The starting design was a nanobody that lay against a mostly helical, acidic face of an Hpt domain-containing protein from Aliiroseovarius. All structures and binding outcomes described here were computed, not measured.

Target: MESTDHTALNDAIISIQAKYLRSLDQHLEHFSNLLTCIDTDQEAAHAIVKIKERAHRIYGLAGTIGLEQLGENAKQVEITAAKLDQATTKSRAQSEELASLVEGLLDYIKDLQHSYLGPSDLLP

Starting nanobody: QVQLVESGGGSVQAGGSLRLSCAASGSISSFRIMGWYRQAPGKQRELVAAIFRSGYIYYADFVKGRFTISRDNAKNTVYLQMNSLKPEDTAVYYCKANRPSPDEEELYEHYWGQGTQVTVSS

The predicted pose of the binder on its target:
């Protein structure tokens, strides 16, 4: 078994993962804004749909590039948002569960960025 | 039922610093989100920074590392430390907080402060 082949492949995967993680800054911003909206009757339904859609995009790619836990966290956000989107009445318990999962996803993304990117590439 | 009172605004030269405080009349540990918005003359109110109950912190892109939000649960106060101020930071700064209503299971309470003026001269 050739260790050189595994090293070159690993470097390529890490480079793809780092590029993807850097691209997630827009998701951090949009999710944060959507979280401010889910407490508001007029904006909550729209925010829940947008949370579902953005979480779906993260889930759809993260696993294919080897970021499996990121994908799983995004999947839980998507499932919870979809359930709340379909509910006849949006209960506060479900809204708080969704908000907590989104906040956890955002914290996890920041942790991954810290692990994969240099300090100069990170925002506060 | 909860009052938010901002303080620490004022006039400062460009490059200077100010620290805004938002004191709540009750416990801030129950709030899901606390944050700072600003509104310059003729512009829409915009989110500057927010602290979520989980500890997640958001900063708007225009902050660029110049501002730091923090909270002190013992004093029921949220702070915005503003460094390297620019004339374009001139605005009224508002504290905002959201929490689940203690009286209505499916509702949230939204509280705004009265605002504090920040003026940055060149």
């Amino acid at each position: 078994m050739e260790s050189t082949d595994h090293t070159a492949l690993n470097d390529a995967i890490i480079s793809i993962q780092a590029k993807y993680l850097r691209s997630l800054d827009q998701h951090l911003e949009h999710f944060s804004n959507l979280l401010t909206c889910i407490d508001t009757d007029q904006e909550a339904a729209h925010a829940i749909v947008k949370i579902k859609e953005r979480a779906h995009r993260i889930y759809g790619l993260a696993g294919t590039i080897g970021l499996e836990q990121l994908g799983e966290n995004a999947k839980q956000v998507e499932i919870t948002a979809a359930k709340l989107d379909q509910a006849t009445t949006k209960s506060r318990a479900q809204s708080e569960e969704l908000a907590s999962l989104v906040e956890g996803l955002l914290d996890y993304i920041k942790d991954l960025q810290h692990s994969y990117l240099g300090p100069s590439d990170l925002l506060p | 039922q909860v009052q938010l009172v901002e303080s620490g605004g004022g006039s400062v030269q460009a490059g200077g610093s100010l620290r805004l405080s938002c004191a709540a009349s009750g416990s801030i540990s129950s709030f899901r989100i606390m944050g700072w918005y600003r509104q310059a003359p003729g512009k829409q109110r915009e989110l500057v920074a927010a602290i979520f109950r989980s500890g997640y912190i958001y900063y708007a892109d225009f902050v660029k590392g110049r501002f730091t939000i923090s909270r002190d649960n013992a004093k029921n106060t949220v702070y915005l430390q503003m460094n390297s101020l620019k004339p374009e930071d001139t605005a009224v700064y508002y504290c905002k907080a959201n929490r689940p209503s203690p009286d209505e299971e499916e509702l949230y309470e939204h509280y705004w402060g009265q605002g504090t003026q920040v003026t940055v001269s060149s």

Numbering runs sequentially along each chain, without an antibody scheme. In CDR1, Arg32 formed salt bridges with target Asp39 and Glu103. In CDR2, Phe52 rested on target Leu35 and Glu103, while CDR3 gathered around target Arg92. This design was the first lead, and all mutations were in the nanobody.

## Candidate 1

Isoleucine in place of Phe31, serine in place of Arg53 and phenylalanine in place of Tyr108 were predicted to impair binding. No reliable pose emerged. Phe31 had no steady contact, but Arg53 and Tyr108 had both bonded to target Glu96, and losing those polar links together may have mattered.

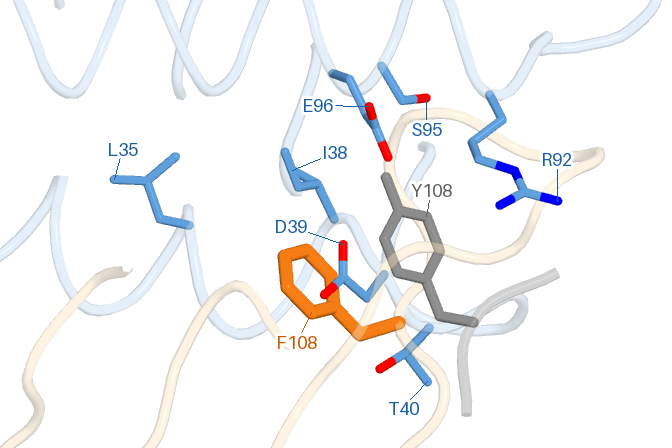
Phenylalanine (orange) in place of Tyr108 (gray), overlaid on the lead's pose near target Asp39 and Glu96 (blue). Only one of the repeated predictions is pictured each time, with dashes for its possible hydrogen bonds; the text counts only contacts that most of the models share.

## Candidate 2

Impaired binding was predicted for lysine in place of Arg32, arginine in place of Phe52, alanine in place of Ser54 and aspartate in place of Glu104. The complex could not be modelled confidently. Arg32, Phe52 and Ser54 had all met target Glu103, so that site was probably disturbed.

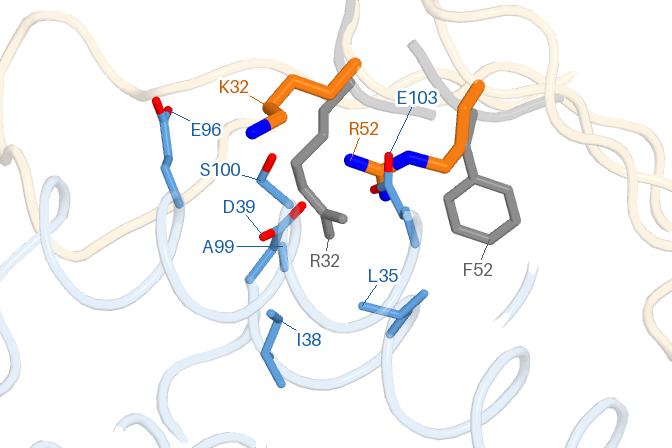
Arginine at 52 and lysine at 32, overlaid on the lead's pose near target Leu35, Asp39 and Glu103.

## Candidate 3

Serine in place of Arg53, lysine in place of Ser54 and aspartate in place of Pro102 were predicted to improve binding, giving a new lead. In CDR2, position 53 lost its salt bridge to target Glu96, while Lys54 hydrogen-bonded to target Ser100 and Glu103. In CDR3, Asp102 paired with target Arg92, a plausible gain where proline had made no steady contact. The pose also shifted, bringing framework Tyr37 and Leu47 against the target.

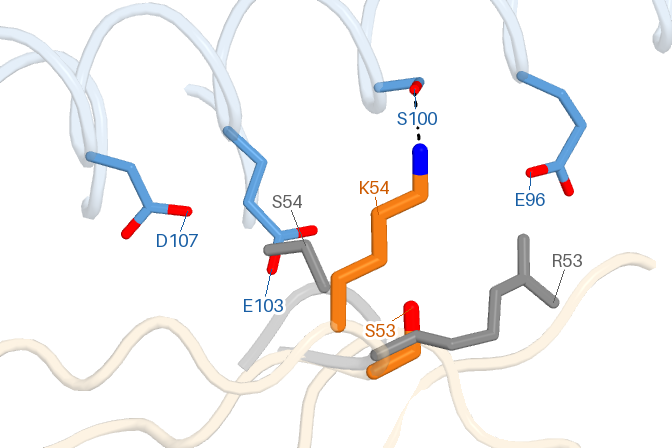
Lysine at 54 and serine at 53, with target Glu96, Ser100 and Glu103.

## Candidate 4

Arginine in place of Ile33, tyrosine in place of Ile57 and asparagine in place of Ser101 were predicted to impair binding severely. The placement became uncertain. Ile57 and Ser101 had only grazed the target, whereas Ile33 had rested on target Leu35 and Thr36, a patch probably ill suited to a long, charged side chain.

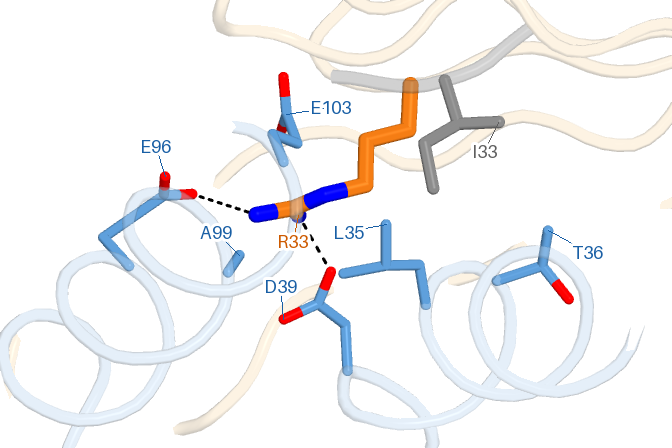
Arginine at 33, with target Leu35 and Thr36.

## Candidate 5

With lysine in place of Arg32, isoleucine in place of Asp102, and tyrosines in place of Glu106 and Leu107, predicted binding fell sharply. No dependable pose remained. Isoleucine could not keep the salt bridge to target Arg92, and the tyrosines may have crowded CDR3 near target Asp41 and Ala44.

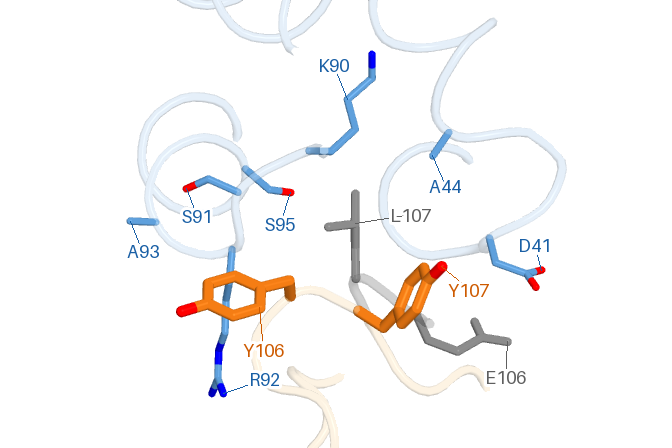
Tyrosines at 107 and 106, overlaid on the lead's pose near target Asp41, Ala44 and Lys90.

## Candidate 6

Leucine in place of Phe52, tyrosine in place of Asn98 and asparagine in place of Asp102 were predicted to impair binding greatly. The model found no settled arrangement. Likely costs were the ring that had covered target Ser32, Leu35 and Glu103, and the charge that had complemented target Arg92.

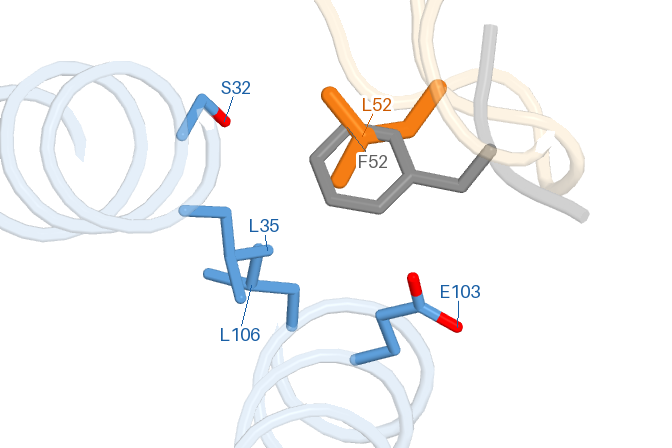
Leucine at 52, with target Ser32, Leu35 and Glu103.

## Candidate 7

Asparagine in place of Phe52 and lysine in place of Pro100 brought a large predicted loss of binding. The pose was again unreliable. A small amide would cover target Leu35 poorly, and removing the proline, which had leaned on target Glu96, may have loosened CDR3.

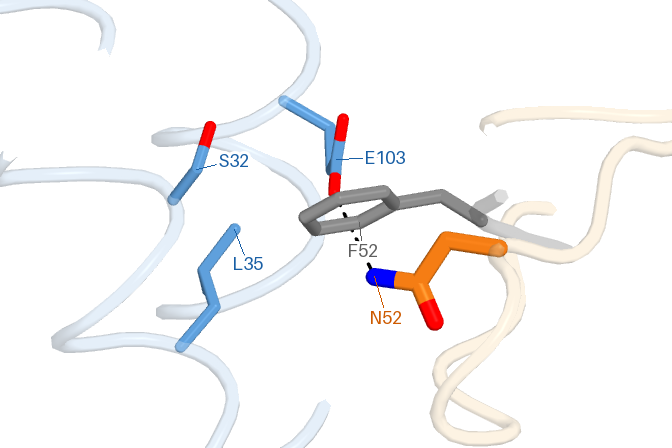
Asparagine at 52, with target Ser32, Leu35 and Glu103.

## Candidate 8

Leucines in place of Phe52 and Tyr108, tyrosine in place of Leu107 and tryptophan in place of His110 were predicted to impair binding markedly. No trustworthy complex resulted. Rings were removed from beside target Leu35 and Ile38 while bulk was added elsewhere in CDR3, so the cause could not be separated.

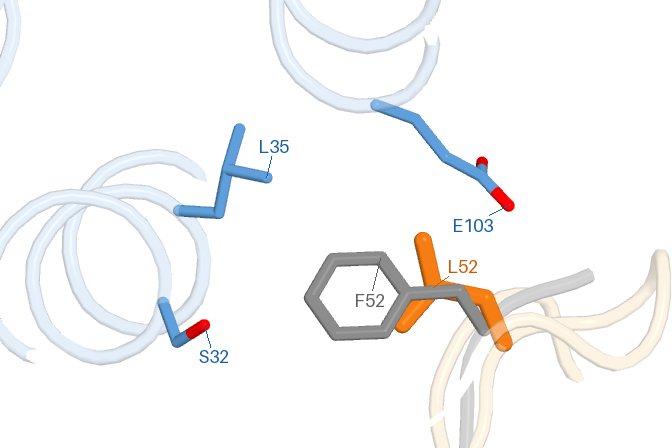
Leucine at 52, overlaid on the lead's pose near target Ser32, Leu35 and Glu103.

## Candidate 9

Binding was predicted to suffer heavily from tyrosine in place of Arg32, alanine in place of Glu106 and aspartate in place of Tyr108. The docking was uncertain. Arg32 had paired with target Glu96 in the current lead, and aspartate put a charge where a ring had met hydrophobic target Ile38, probably a poor exchange.

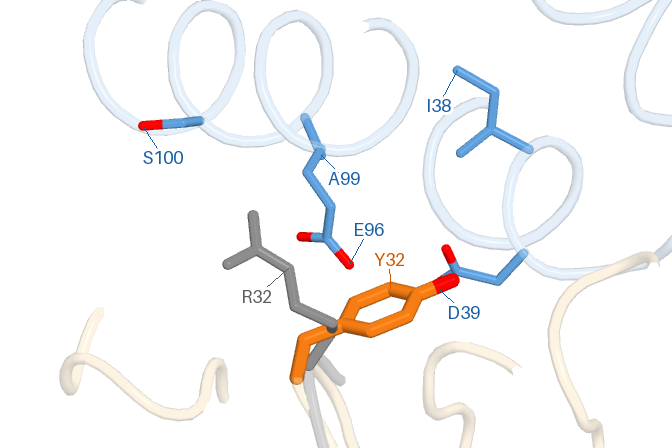
Tyrosine at 32, overlaid on the lead's pose near target Glu96 and Ala99.

## Candidate 10

Histidine in place of Tyr58 and aspartate in place of Ser101 were predicted to impair binding severely. Neither could be placed with confidence. Tyr58 had lain across target Leu28, Glu29 and Ser32, and histidine may have offered too little in return. Ser101 had only brushed target Arg92, leaving the aspartate's role unclear.

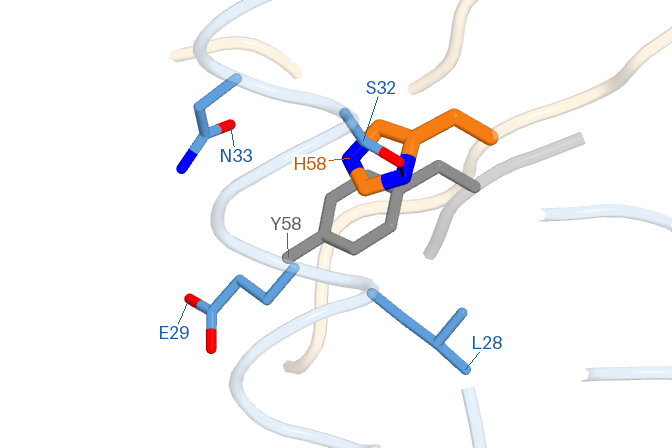
Histidine at 58, with target Leu28, Glu29 and Ser32.

## Candidate 11

Glycines in place of Glu105 and Glu106, with phenylalanine in place of Tyr108, were predicted to improve binding and were carried forward. Glu105 had lacked steady contacts, but Glu106 had pressed against the like-charged target Asp41, so glycine probably relieved repulsion. The ring at 108 moved from target Ile38 to Leu35 and Ala99, nonpolar partners suited to phenylalanine. Its appearance in candidate 1 too shows why a combination's outcome cannot be assigned to each member.

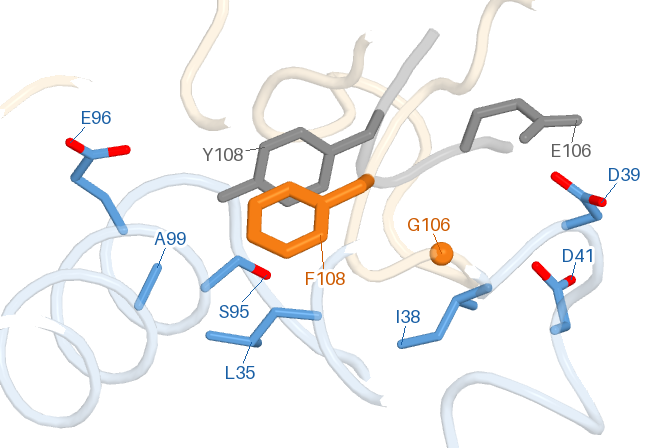
Phenylalanine at 108 and glycine at 106, with target Leu35, Asp41 and Ala99.

## Candidate 12

Improved binding was predicted for glycine in place of Glu104 and aspartate in place of Glu109, and this became the current lead. Gly104 lost the contact with target Thr89 but kept the backbone hydrogen bond to target Lys90, which needs no side chain. Position 109 made no steady contact either way. Leu107 and Phe108 settled against target Ile38, perhaps helped by a more flexible loop.

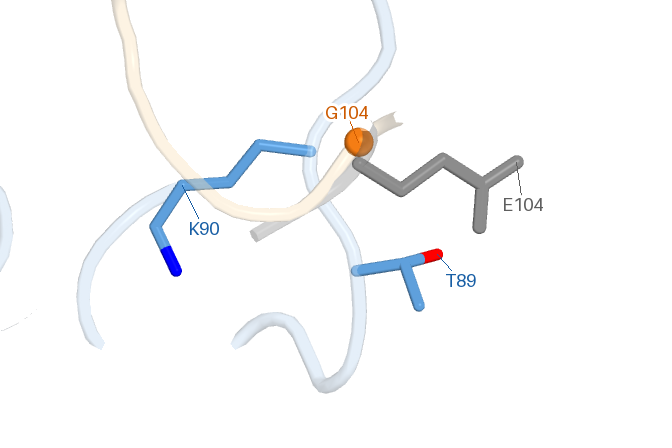
Glycine at 104, with target Thr89 and Lys90.

## Candidate 13

Tyrosine in place of Phe52, glutamate in place of Ser53 and glutamine in place of Asn98 were predicted to impair binding greatly. Glu53 sat near the like-charged target Glu96, a likely penalty. The ring at 52 kept target Glu103 but exchanged Ser32 and Leu106 for Leu35. Gln98 preserved the hydrogen bond to the backbone of target Leu35.

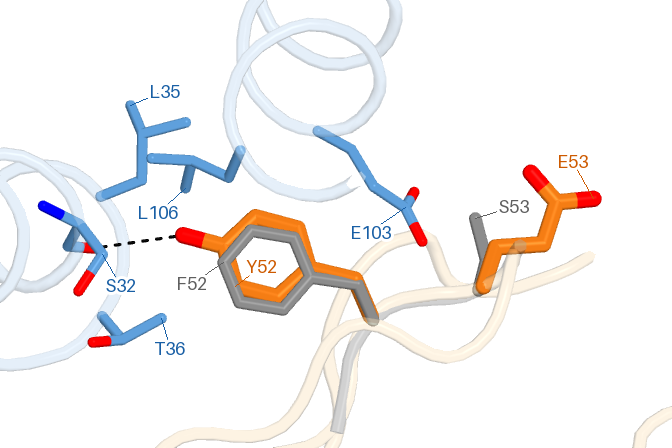
Tyrosine at 52 and glutamate at 53, with target Ser32, Leu35, Glu103 and Leu106.

## Candidate 14

Tyrosine in place of Lys96, isoleucine in place of Ser101 and threonine in place of Leu107 caused a steep drop in predicted binding. No credible pose was found. Lys96 had formed a salt bridge with target Asp39, and Leu107 had nestled among target Ile38, Ile48 and Leu98. Tyrosine lacks the charge, and threonine probably underfilled that hydrophobic site.

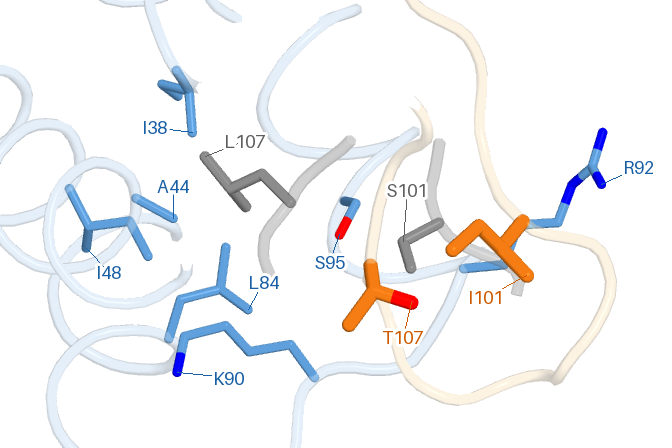
Threonine at 107 and isoleucine at 101, overlaid on the lead's pose near target Ile38, Ile48 and Arg92.

## Candidate 15

Isoleucine in place of Met34, lysine in place of Tyr58, serine in place of Asn98 and alanine in place of Ser101 were predicted to improve binding, and all were kept. Lys58 left target Leu28 but gained a salt bridge to target Glu29 and hydrogen bonds to target Ser32 and Asn33. This was the likeliest benefit, since histidine, tried there earlier, is shorter and mostly uncharged. Ile34 had no steady contact, Ser98 lost the bond to target Leu35, and Ala101 remained peripheral.

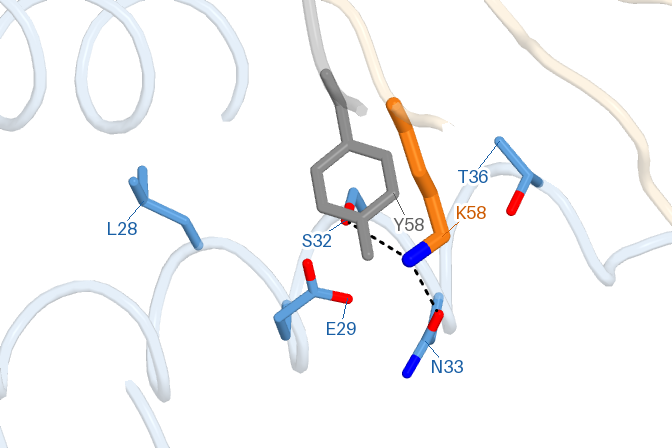
Lysine at 58, with target Glu29, Ser32 and Asn33.

## Candidate 16

Isoleucine in place of Phe31 and leucine in place of Arg32 left predicted binding essentially unchanged, so the current lead stayed. Position 31 still had no steady contact. Leu32 rested on target Glu96, giving up the salt bridge to target Glu103, while new backbone bonds from nanobody Gly55 and Tyr56 to that glutamate may have compensated.

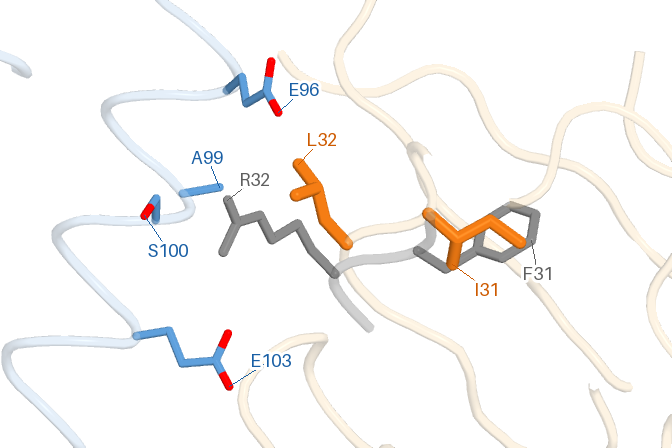
Leucine at 32 and isoleucine at 31, with target Glu96, Ala99 and Glu103.

## What the predictions favored

Candidate 15 was the best design, combining the mutations of candidates 3, 11, 12 and 15. Its modelled interface was confident and its predicted binding far better than at the start.

Final nanobody: QVQLVESGGGSVQAGGSLRLSCAASGSISSFRIIGWYRQAPGKQRELVAAIFSKGYIKYADFVKGRFTISRDNAKNTVYLQMNSLKPEDTAVYYCKASRPADDGGGLFDHYWGQGTQVTVSS

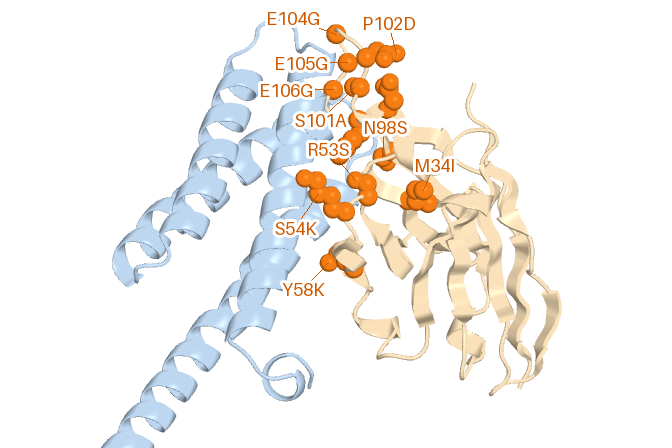
The final complex, with the target pale blue, the nanobody pale orange and side chains differing from the start as orange spheres.

No mutation was tested alone, so individual preferences remain inferences. The predictions favored a hydrophobic core, with nanobody Ile33, Phe52 and Phe108 against target Leu35, and leucine at 107 nearby. Around it they favored complementary charges: Lys58 for target Glu29, Lys96 for target Asp39 and Asp102 for target Arg92. Nanobody Ser53 and Lys54 held target Glu103, as did Arg32, although that arginine proved replaceable. Glycines at 104 and 106 suited a CDR3 stretch that engaged the target through its backbone.

The models argued against acidic side chains facing target Asp41 or Glu96, charges at nanobody positions 33 and 108, and removing the charge at 96 or 102. Every candidate that replaced Phe52 or Leu107 was also predicted to impair binding.